Side-chain swaps in an antibody against the exodeoxyribonuclease 7 small subunit

The starting design is an antibody Fv, a heavy and a light variable domain, with no settled position on its target, the small subunit of bacterial exodeoxyribonuclease 7. Every structure and outcome here is computed, with nothing measured in a lab.

The target: MTKKPQRYIDAINEIEQIITEIENNELDVDDLTEKIRRASELLKFCKTKLRATEEEIQKIISDFEEDS

The starting design: VH: EVQLVESGAEVKKPGASVKVSCKASGYTFDDYSMHWVRQAPGQRLEWMGWIIPFIGLKKYSQKFQDRVTITRDTSASTAYMELSSLRSEDTAIYYCARGGPIDSSDPPSIFFTYLDYWGQGTLVTVSS VL: QSALTQPASVSGSPGQSITISCTGTSSDFRYGGYVSWFQQHPGKAPKLMLYDVSKRPSGVSSRFSGSKSGNTASLTISGLQAEDEADYYCSSQPKIGSFVFGGGTKLTVL

Here is the predicted structure of the unmutated complex.
Amino acid sequence: MTKKPQRYIDAINEIEQIITEIENNELDVDDLTEKIRRASELLKFCKTKLRATEEEIQKIISDFEEDS
Amino acid sequence: EVQLVESGAEVKKPGASVKVSCKASGYTFDDYSMHWVRQAPGQRLEWMGWIIPFIGLKKYSQKFQDRVTITRDTSASTAYMELSSLRSEDTAIYYCARGGPIDSSDPPSIFFTYLDYWGQGTLVTVSS
Amino acid sequence: QSALTQPASVSGSPGQSITISCTGTSSDFRYGGYVSWFQQHPGKAPKLMLYDVSKRPSGVSSRFSGSKSGNTASLTISGLQAEDEADYYCSSQPKIGSFVFGGGTKLTVL
Repeated sequence: MTKKPQRYIDAINEIEQIITEIENNELDVDDLTEKIRRASELLKFCKTKLRATEEEIQKIISDFEEDS
Repeated sequence: EVQLVESGAEVKKPGASVKVSCKASGYTFDDYSMHWVRQAPGQRLEWMGWIIPFIGLKKYSQKFQDRVTITRDTSASTAYMELSSLRSEDTAIYYCARGGPIDSSDPPSIFFTYLDYWGQGTLVTVSS
Repeated sequence: QSALTQPASVSGSPGQSITISCTGTSSDFRYGGYVSWFQQHPGKAPKLMLYDVSKRPSGVSSRFSGSKSGNTASLTISGLQAEDEADYYCSSQPKIGSFVFGGGTKLTVL
């Protein structure tokens, strides 16, 4: 079982790799299903990671505005 | 209500480029894939490519990969399709169409999806 | 480039049922269950009528139904009405994220 990524860029690279593998190879239904599930998991990780980063940036902006 | 509103008709000369915009409303733009499909007069629909706006991941049809660029501006909820080196056979109506949600409880719908909402179409005419 | 084969035209009378076929290769239907059907009235954008072979989006009449056997998908419209007169396109997804469309079928309601 592949580990959950810890960095946004690592997840993006793996999604691209998965899409390339599917497009360039004839996969049986089990391999295809596994690849799609992995890609979906990585996309969900990316969404969660980006939202957390946006919240951190917004907090920094809010702290700066309060000091003004 | 989901709406996709495309930019206005364009008239171009051979060799030029065209950029069509598609502004989404009524849903979270980043949560769904976006596709571009064209239809020449009297011809079938022809898929050109797709983008996942959230991460900017895109793939192009092999036919168009050397001439098409699909981009987005997430702050404007807008997707773009640019076709370069235009030829007369590129005269067509260009549609944007919404694909599946990226965090669906049905993971295949991200990639094996359906086009449920379409823009009104942008006529691009290429003539000398 | 691969294309799905549809009859150029079909016709029927109000109240009748008609079926539009959509035939491809095994490669066109490699992933089997990702067949969609689109209705297009003159001068309008396509409208999704069926997806995943037989599923209807919200707001599409139950008069529209779909099936697939082997490499032939079918759209059936029961209780034909004048507003059903349009072009109909099938699609499949032989590769991830991509679509292949049929040549279209002009439905005439006589």

Residues are numbered sequentially along each chain, and those marked heavy or light belong to the antibody. Each round changes the parent sequence, meaning the best design so far, and is compared with it.

The first round puts alanine in place of heavy Ile52, in CDR-H2. My read on the prediction is a probable loss in affinity, so the parent sequence stays. Alanine offers much less hydrophobic surface than isoleucine, but neither version docks reliably, so I can't point to a lost contact.

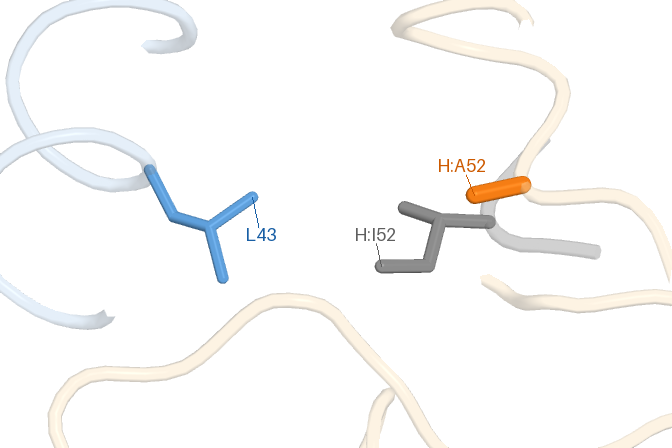
Alanine in place of heavy Ile52 with the target's Leu43, showing the old side chain in gray, the new one in orange and target residues in blue. Throughout, dashed lines are the polar contacts of just the one model drawn; the text counts only contacts that most of the models share.

Next come isoleucine in place of heavy Pro108, serine in place of heavy Ile110 and valine in place of light Tyr31. Together they seem not to matter for predicted binding. Some contacts do appear: heavy Ile108 rests against the target's Ile36, while heavy Ser110 and light Val31 graze its Ser40 and Leu32. These bring no clear advantage, and the swaps are dropped.

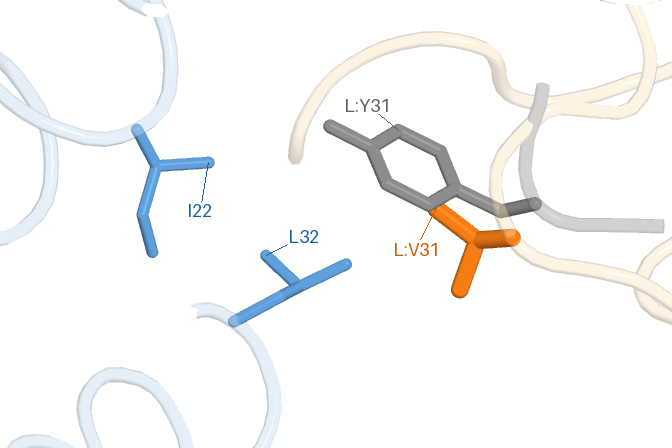
Valine in place of light Tyr31, with the target's Ile22 and Leu32.

Round three tries valine in place of heavy Ile55 and methionine in place of light Tyr31. Judged against the parent sequence, the pair leaves predicted binding about the same and is not kept. Valine preserves isoleucine's branched shape with one carbon fewer, and methionine trades a ring for a flexible chain. The antibody remains unsettled either way.

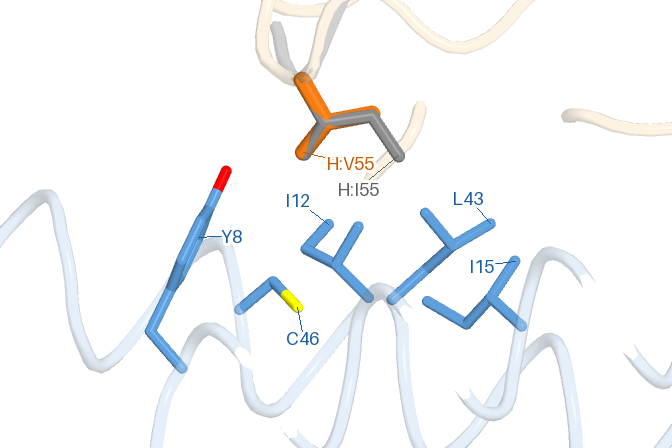
Valine in place of heavy Ile55, with the target's Tyr8, Ile12, Ile15, Leu43 and Cys46.

With tryptophan in place of both heavy Asp31 and heavy Ile55, the modelled affinity falls. The swaps remove a negative charge and add bulky rings to CDR-H1 and CDR-H2. There is no trustworthy pose before or after to show which does the harm, and both are discarded.

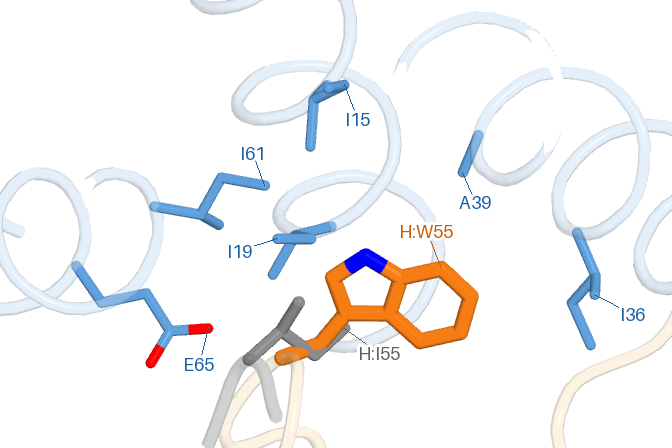
Tryptophan in place of heavy Ile55, with the old binder laid onto the new pose and the target's Ile15, Ile19, Ile36, Ala39, Ile61 and Glu65.

Isoleucine in place of heavy Leu57 yields a binder predicted to grip less firmly, so leucine stays. The two are the same size, but isoleucine branches closer to the backbone. That could constrain CDR-H2, though without a dependable pose it is only a guess.

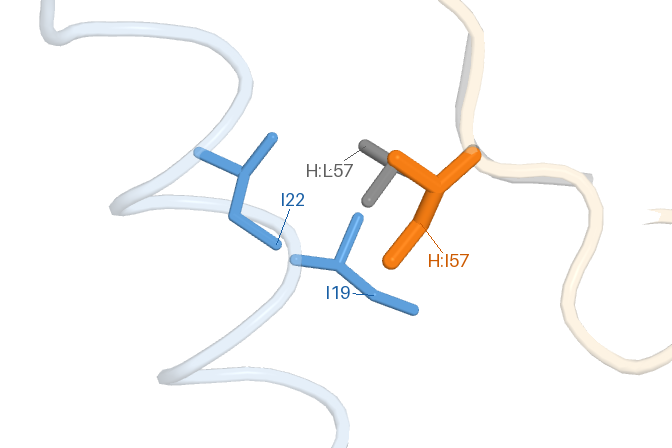
Isoleucine in place of heavy Leu57, with the old binder laid onto the new pose and the target's Ile19 and Ile22.

The next variant has glutamine in place of heavy Asp103, glycine in place of heavy Ile110 and leucine in place of light Ile96. It is expected to lose affinity and is set aside. CDR-H3 gives up a charge and a hydrophobic side chain while CDR-L3 changes shape a little. No reliable contacts are available to separate these effects.

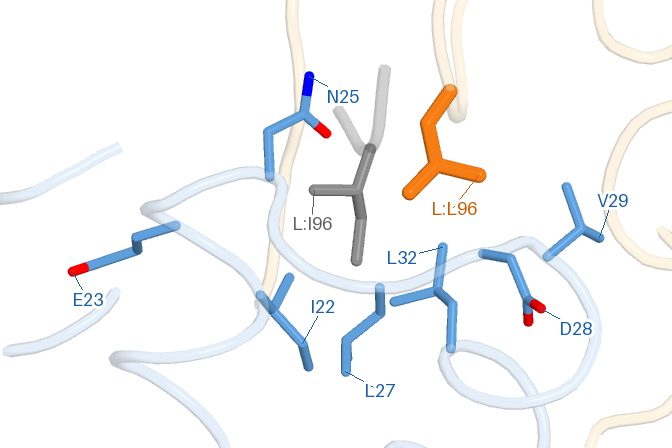
Leucine in place of light Ile96, with the target's Ile22, Glu23, Asn25, Leu27, Asp28, Val29 and Leu32.

Round seven combines glycine in place of heavy Asp31, tyrosine in place of heavy Phe111 and methionine in place of light Ile96. I read the model as pointing to lower affinity, and the parent sequence stands. The swaps remove an acid, add a hydroxyl to a ring and unbranch a side chain, but the pose is still too uncertain to explain the loss.

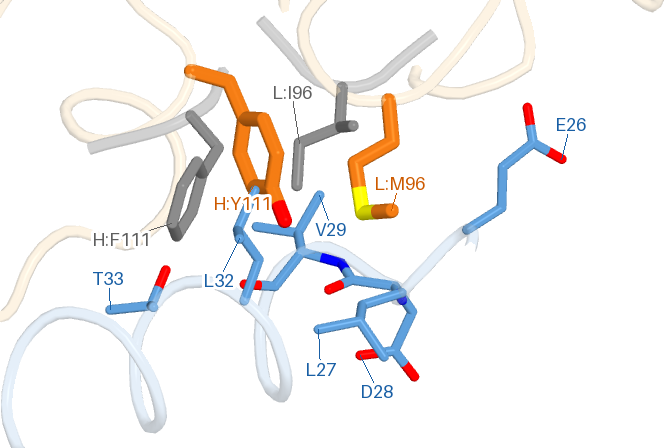
Tyrosine in place of heavy Phe111 and methionine in place of light Ile96, with the old binder laid onto the new pose and the target's Glu26, Leu27, Asp28, Val29, Leu32 and Thr33.

Valine in place of heavy Phe54 seems to help predicted binding, and this variant becomes the parent sequence. The antibody now has a definite pose, with heavy Val54 against the target's Lys47. Lysine's long carbon stem makes a reasonable partner for a small hydrophobic group. Perhaps the phenyl ring was too bulky to let CDR-H2 settle against this helix.

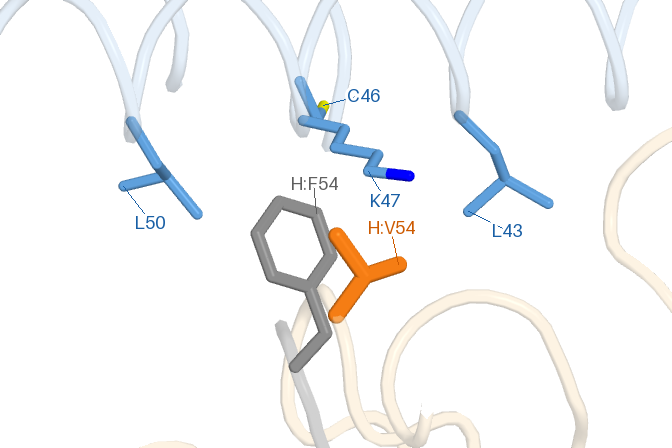
Valine in place of heavy Phe54, with the target's Leu43, Cys46, Lys47 and Leu50.

Round nine brings alanine in place of heavy Lys58, serine in place of heavy Pro108 and tryptophan in place of heavy Phe111. Relative to the parent sequence, the set improves computed binding, and all three are carried forward. Heavy position 58 has no lasting contact before or after, and heavy Ser108 only brushes the target's Ile36, where proline had no stable partner. Heavy Trp111 keeps phenylalanine's contacts with the target's Ile19, Ile36 and Ala39, extends to its Leu43 and hydrogen bonds to its Ser40. A larger ring with an NH group suits a hydrophobic patch edged by serine.

The surroundings shift too. Heavy Lys59 gains contact with the target's Ile19, a backbone hydrogen bond to the target's Ser40 passes from heavy Ser104 to heavy Pro107, and heavy Asp103 loses its salt bridge to the target's Lys44. Tryptophan is a tempting explanation for the gain, but this round doesn't isolate it.

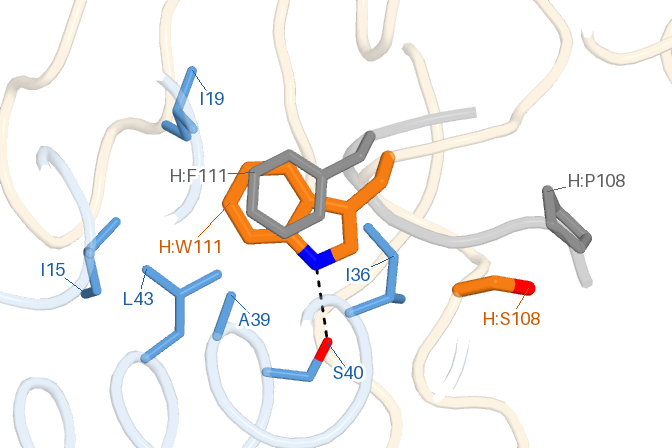
Tryptophan in place of heavy Phe111 and serine in place of heavy Pro108, with the target's Ile15, Ile19, Ile36, Ala39, Ser40 and Leu43.

With threonine in place of heavy Trp111, predicted affinity falls sharply and the pose becomes unreliable. Threonine can hydrogen bond, but it is far too small to span the target's Ile19, Ile36, Ala39 and Leu43. This lone swap suggests that the ring is an anchor, and tryptophan stays.

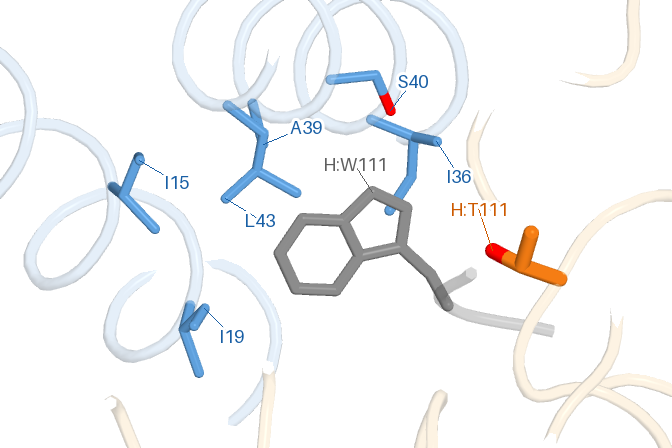
Threonine in place of heavy Trp111, with the variant laid onto the earlier design's pose and the target's Ile15, Ile19, Ile36, Ala39, Ser40 and Leu43.

Glutamine in place of light Ile96 gives a binder modelled to hold on far less firmly, and it is dropped. Both side chains lie against the target's Ile22, and heavy Ile55 even picks up the target's Ile15, so the contacts don't explain the drop. A polar amide may simply be a poorer partner for that hydrophobic surface.

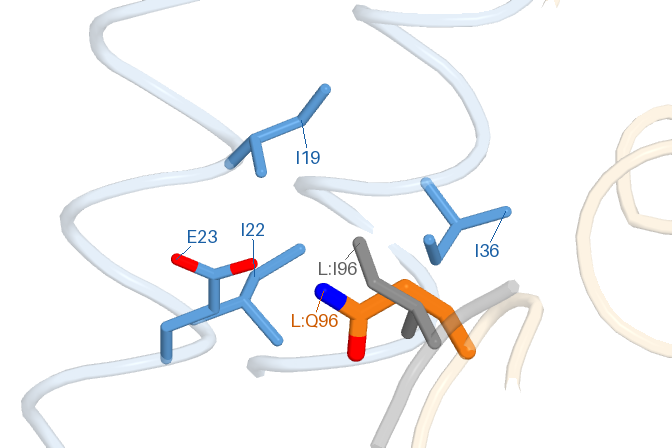
Glutamine in place of light Ile96, with the target's Ile19, Ile22, Glu23 and Ile36.

Round twelve puts leucine in place of heavy Ile55, phenylalanine in place of heavy Lys59 and tyrosine in place of light Ile96. This variant is expected to lose a great deal of affinity, and it no longer docks reliably. In the parent sequence, which stays, heavy Ile55 nestles among the target's Tyr8, Ile12, Leu43 and Cys46. Heavy Lys59 forms a salt bridge with the target's Glu16 and leans on its Ile19, while light Ile96 meets its Ile22. Phenylalanine cannot make that bridge, and both isoleucine sites change shape, so any of the swaps could be responsible.

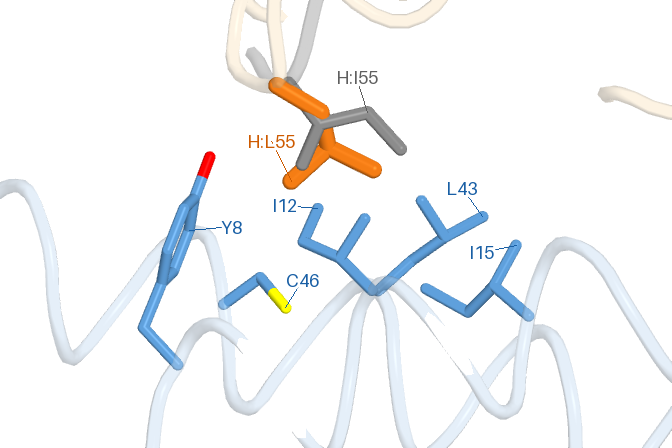
Leucine in place of heavy Ile55, with the target's Tyr8, Ile12, Ile15, Leu43 and Cys46.

Then come methionine in place of heavy Ile55 and leucine in place of heavy Phe112. My read is a large predicted loss in affinity, and neither is kept. Methionine retains the target's Ile12 and Leu43 and adds its Ile15, but lets go of its Tyr8 and Cys46. Heavy Leu112 only skims the target's Ile36, where the ring sat snugly. Heavy Val54 gains a backbone hydrogen bond to the target's Tyr8, apparently too little to offset altered packing at one or both sites.

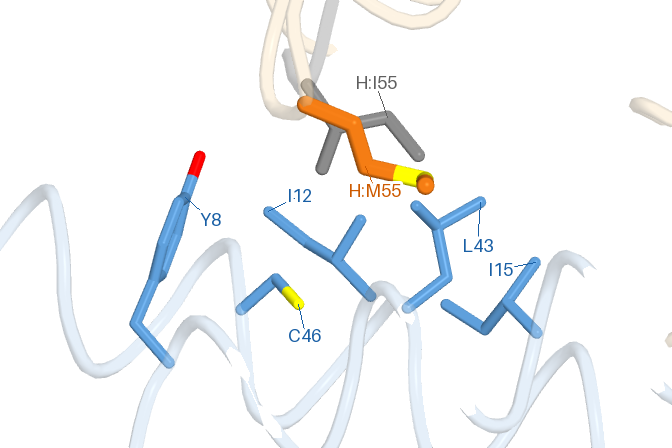
Methionine in place of heavy Ile55, with the target's Tyr8, Ile12, Ile15, Leu43 and Cys46.

Phenylalanine in place of heavy Ile55, on its own, seems to hurt predicted binding badly, so isoleucine remains. Its seat among the target's Tyr8, Ile12, Leu43 and Cys46 gives way to an uncertain pose. I infer that shape matters here as well as hydrophobicity. Among the swaps so far at this position, only the similarly branched valine comes without a loss, though that is in a paired swap on an undocked design.

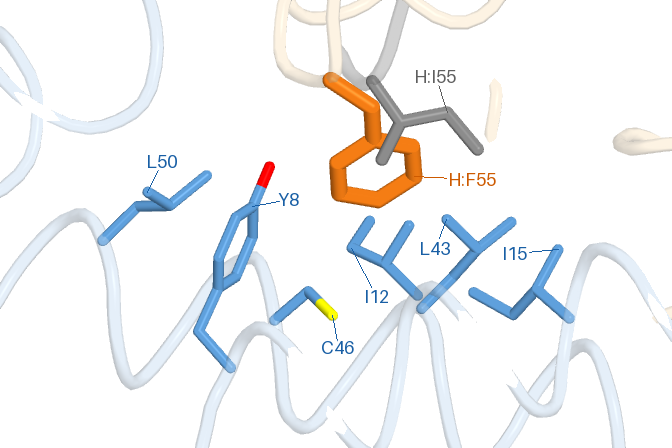
Phenylalanine in place of heavy Ile55, with the target's Tyr8, Ile12, Ile15, Leu43, Cys46 and Leu50.

Round fifteen pairs phenylalanine in place of heavy Ile110 with serine in place of light Gly97. Set against the parent sequence, the pair confers better predicted binding, and both are carried forward. Heavy Phe110 meets the target's Leu43 as isoleucine did, now with a broader face. Light Ser97 makes a backbone hydrogen bond to the target's Glu23, where glycine had no lasting contact, perhaps because serine steadies the loop.

Nearby, heavy Phe112 moves from the target's Ile36 to its Leu32, heavy Pro107 trades its hydrogen bond to the target's Ser40 for packing against it, and light Arg30 reaches the target's Glu26. The gain could come from either swap or both.

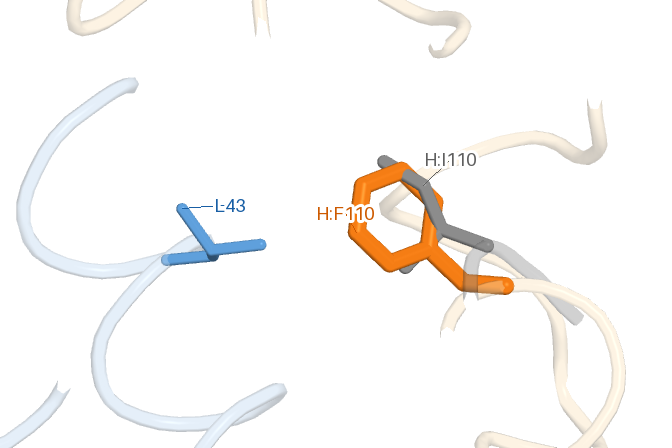
Phenylalanine in place of heavy Ile110, with the target's Leu43.

With arginine in place of light Ile96, computed affinity drops steeply and the swap is discarded. Isoleucine lies against the target's Ile22 and hydrogen bonds through its backbone to the target's Glu23, whereas the arginine variant has no dependable pose. Despite that nearby acid, the site appears to prefer a compact hydrophobic group. Leucine, methionine and tyrosine here also belong to losing variants, though always alongside other swaps.

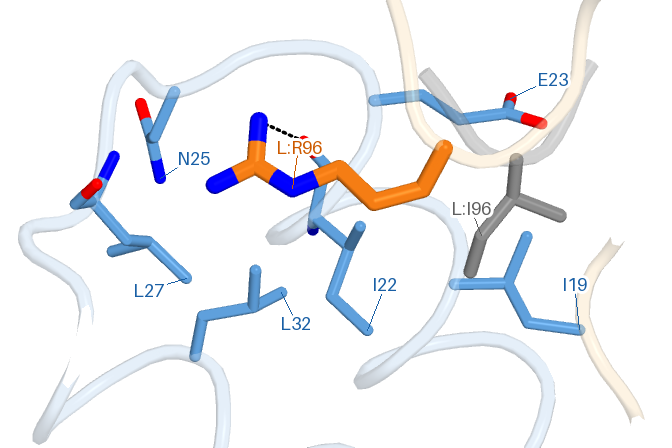
Arginine in place of light Ile96, with the target's Ile19, Ile22, Glu23, Asn25, Leu27 and Leu32.

The best design overall is the one from round fifteen, carrying heavy Val54, Ala58, Ser108, Phe110 and Trp111, plus light Ser97. It is predicted to bind far better than the start, with moderate confidence in the interface.

The final design: VH: EVQLVESGAEVKKPGASVKVSCKASGYTFDDYSMHWVRQAPGQRLEWMGWIIPVIGLAKYSQKFQDRVTITRDTSASTAYMELSSLRSEDTAIYYCARGGPIDSSDPSSFWFTYLDYWGQGTLVTVSS VL: QSALTQPASVSGSPGQSITISCTGTSSDFRYGGYVSWFQQHPGKAPKLMLYDVSKRPSGVSSRFSGSKSGNTASLTISGLQAEDEADYYCSSQPKISSFVFGGGTKLTVL

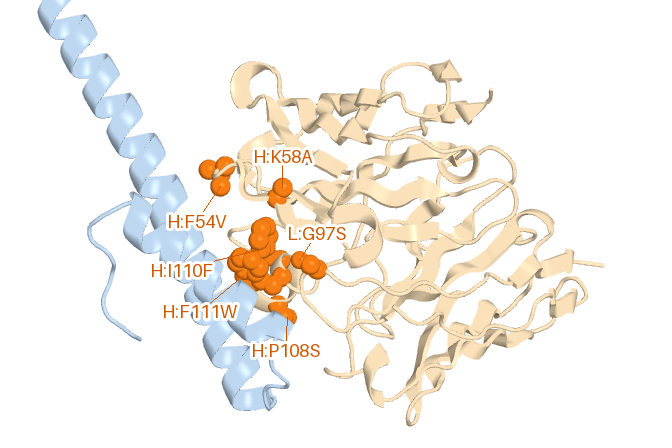
The whole final complex, with the target in pale blue, the binder in pale orange and side chains that differ from the start as orange spheres.

The predictions favor a binder that covers this target's hydrophobic helical face with well-fitted side chains. Heavy 111 wants a large ring, with tryptophan spanning the target's Ile19, Ile36, Ala39 and Leu43 and hydrogen bonding to its Ser40. Heavy 55 wants compact, branched isoleucine among the target's Tyr8, Ile12, Leu43 and Cys46, and light 96 wants the same against its Ile22. Heavy 54 does better with valine than phenylalanine beside the target's Lys47. Heavy Ile52, Ile102 and Phe110 close in around the target's Leu43, while heavy Phe112 and light Tyr31 cover its Leu32.

Polar contacts complete the modelled interface, though none is tested in isolation. Heavy Asp31 and Asp103 pair with the target's Lys47, heavy Lys59 pairs with its Glu16, and light Lys95, Ile96 and Ser97 hydrogen bond to its Glu23. The clearest things the predictions say to avoid are a small polar residue at heavy 111, an aromatic ring at heavy 55, and a long polar or charged side chain at light 96.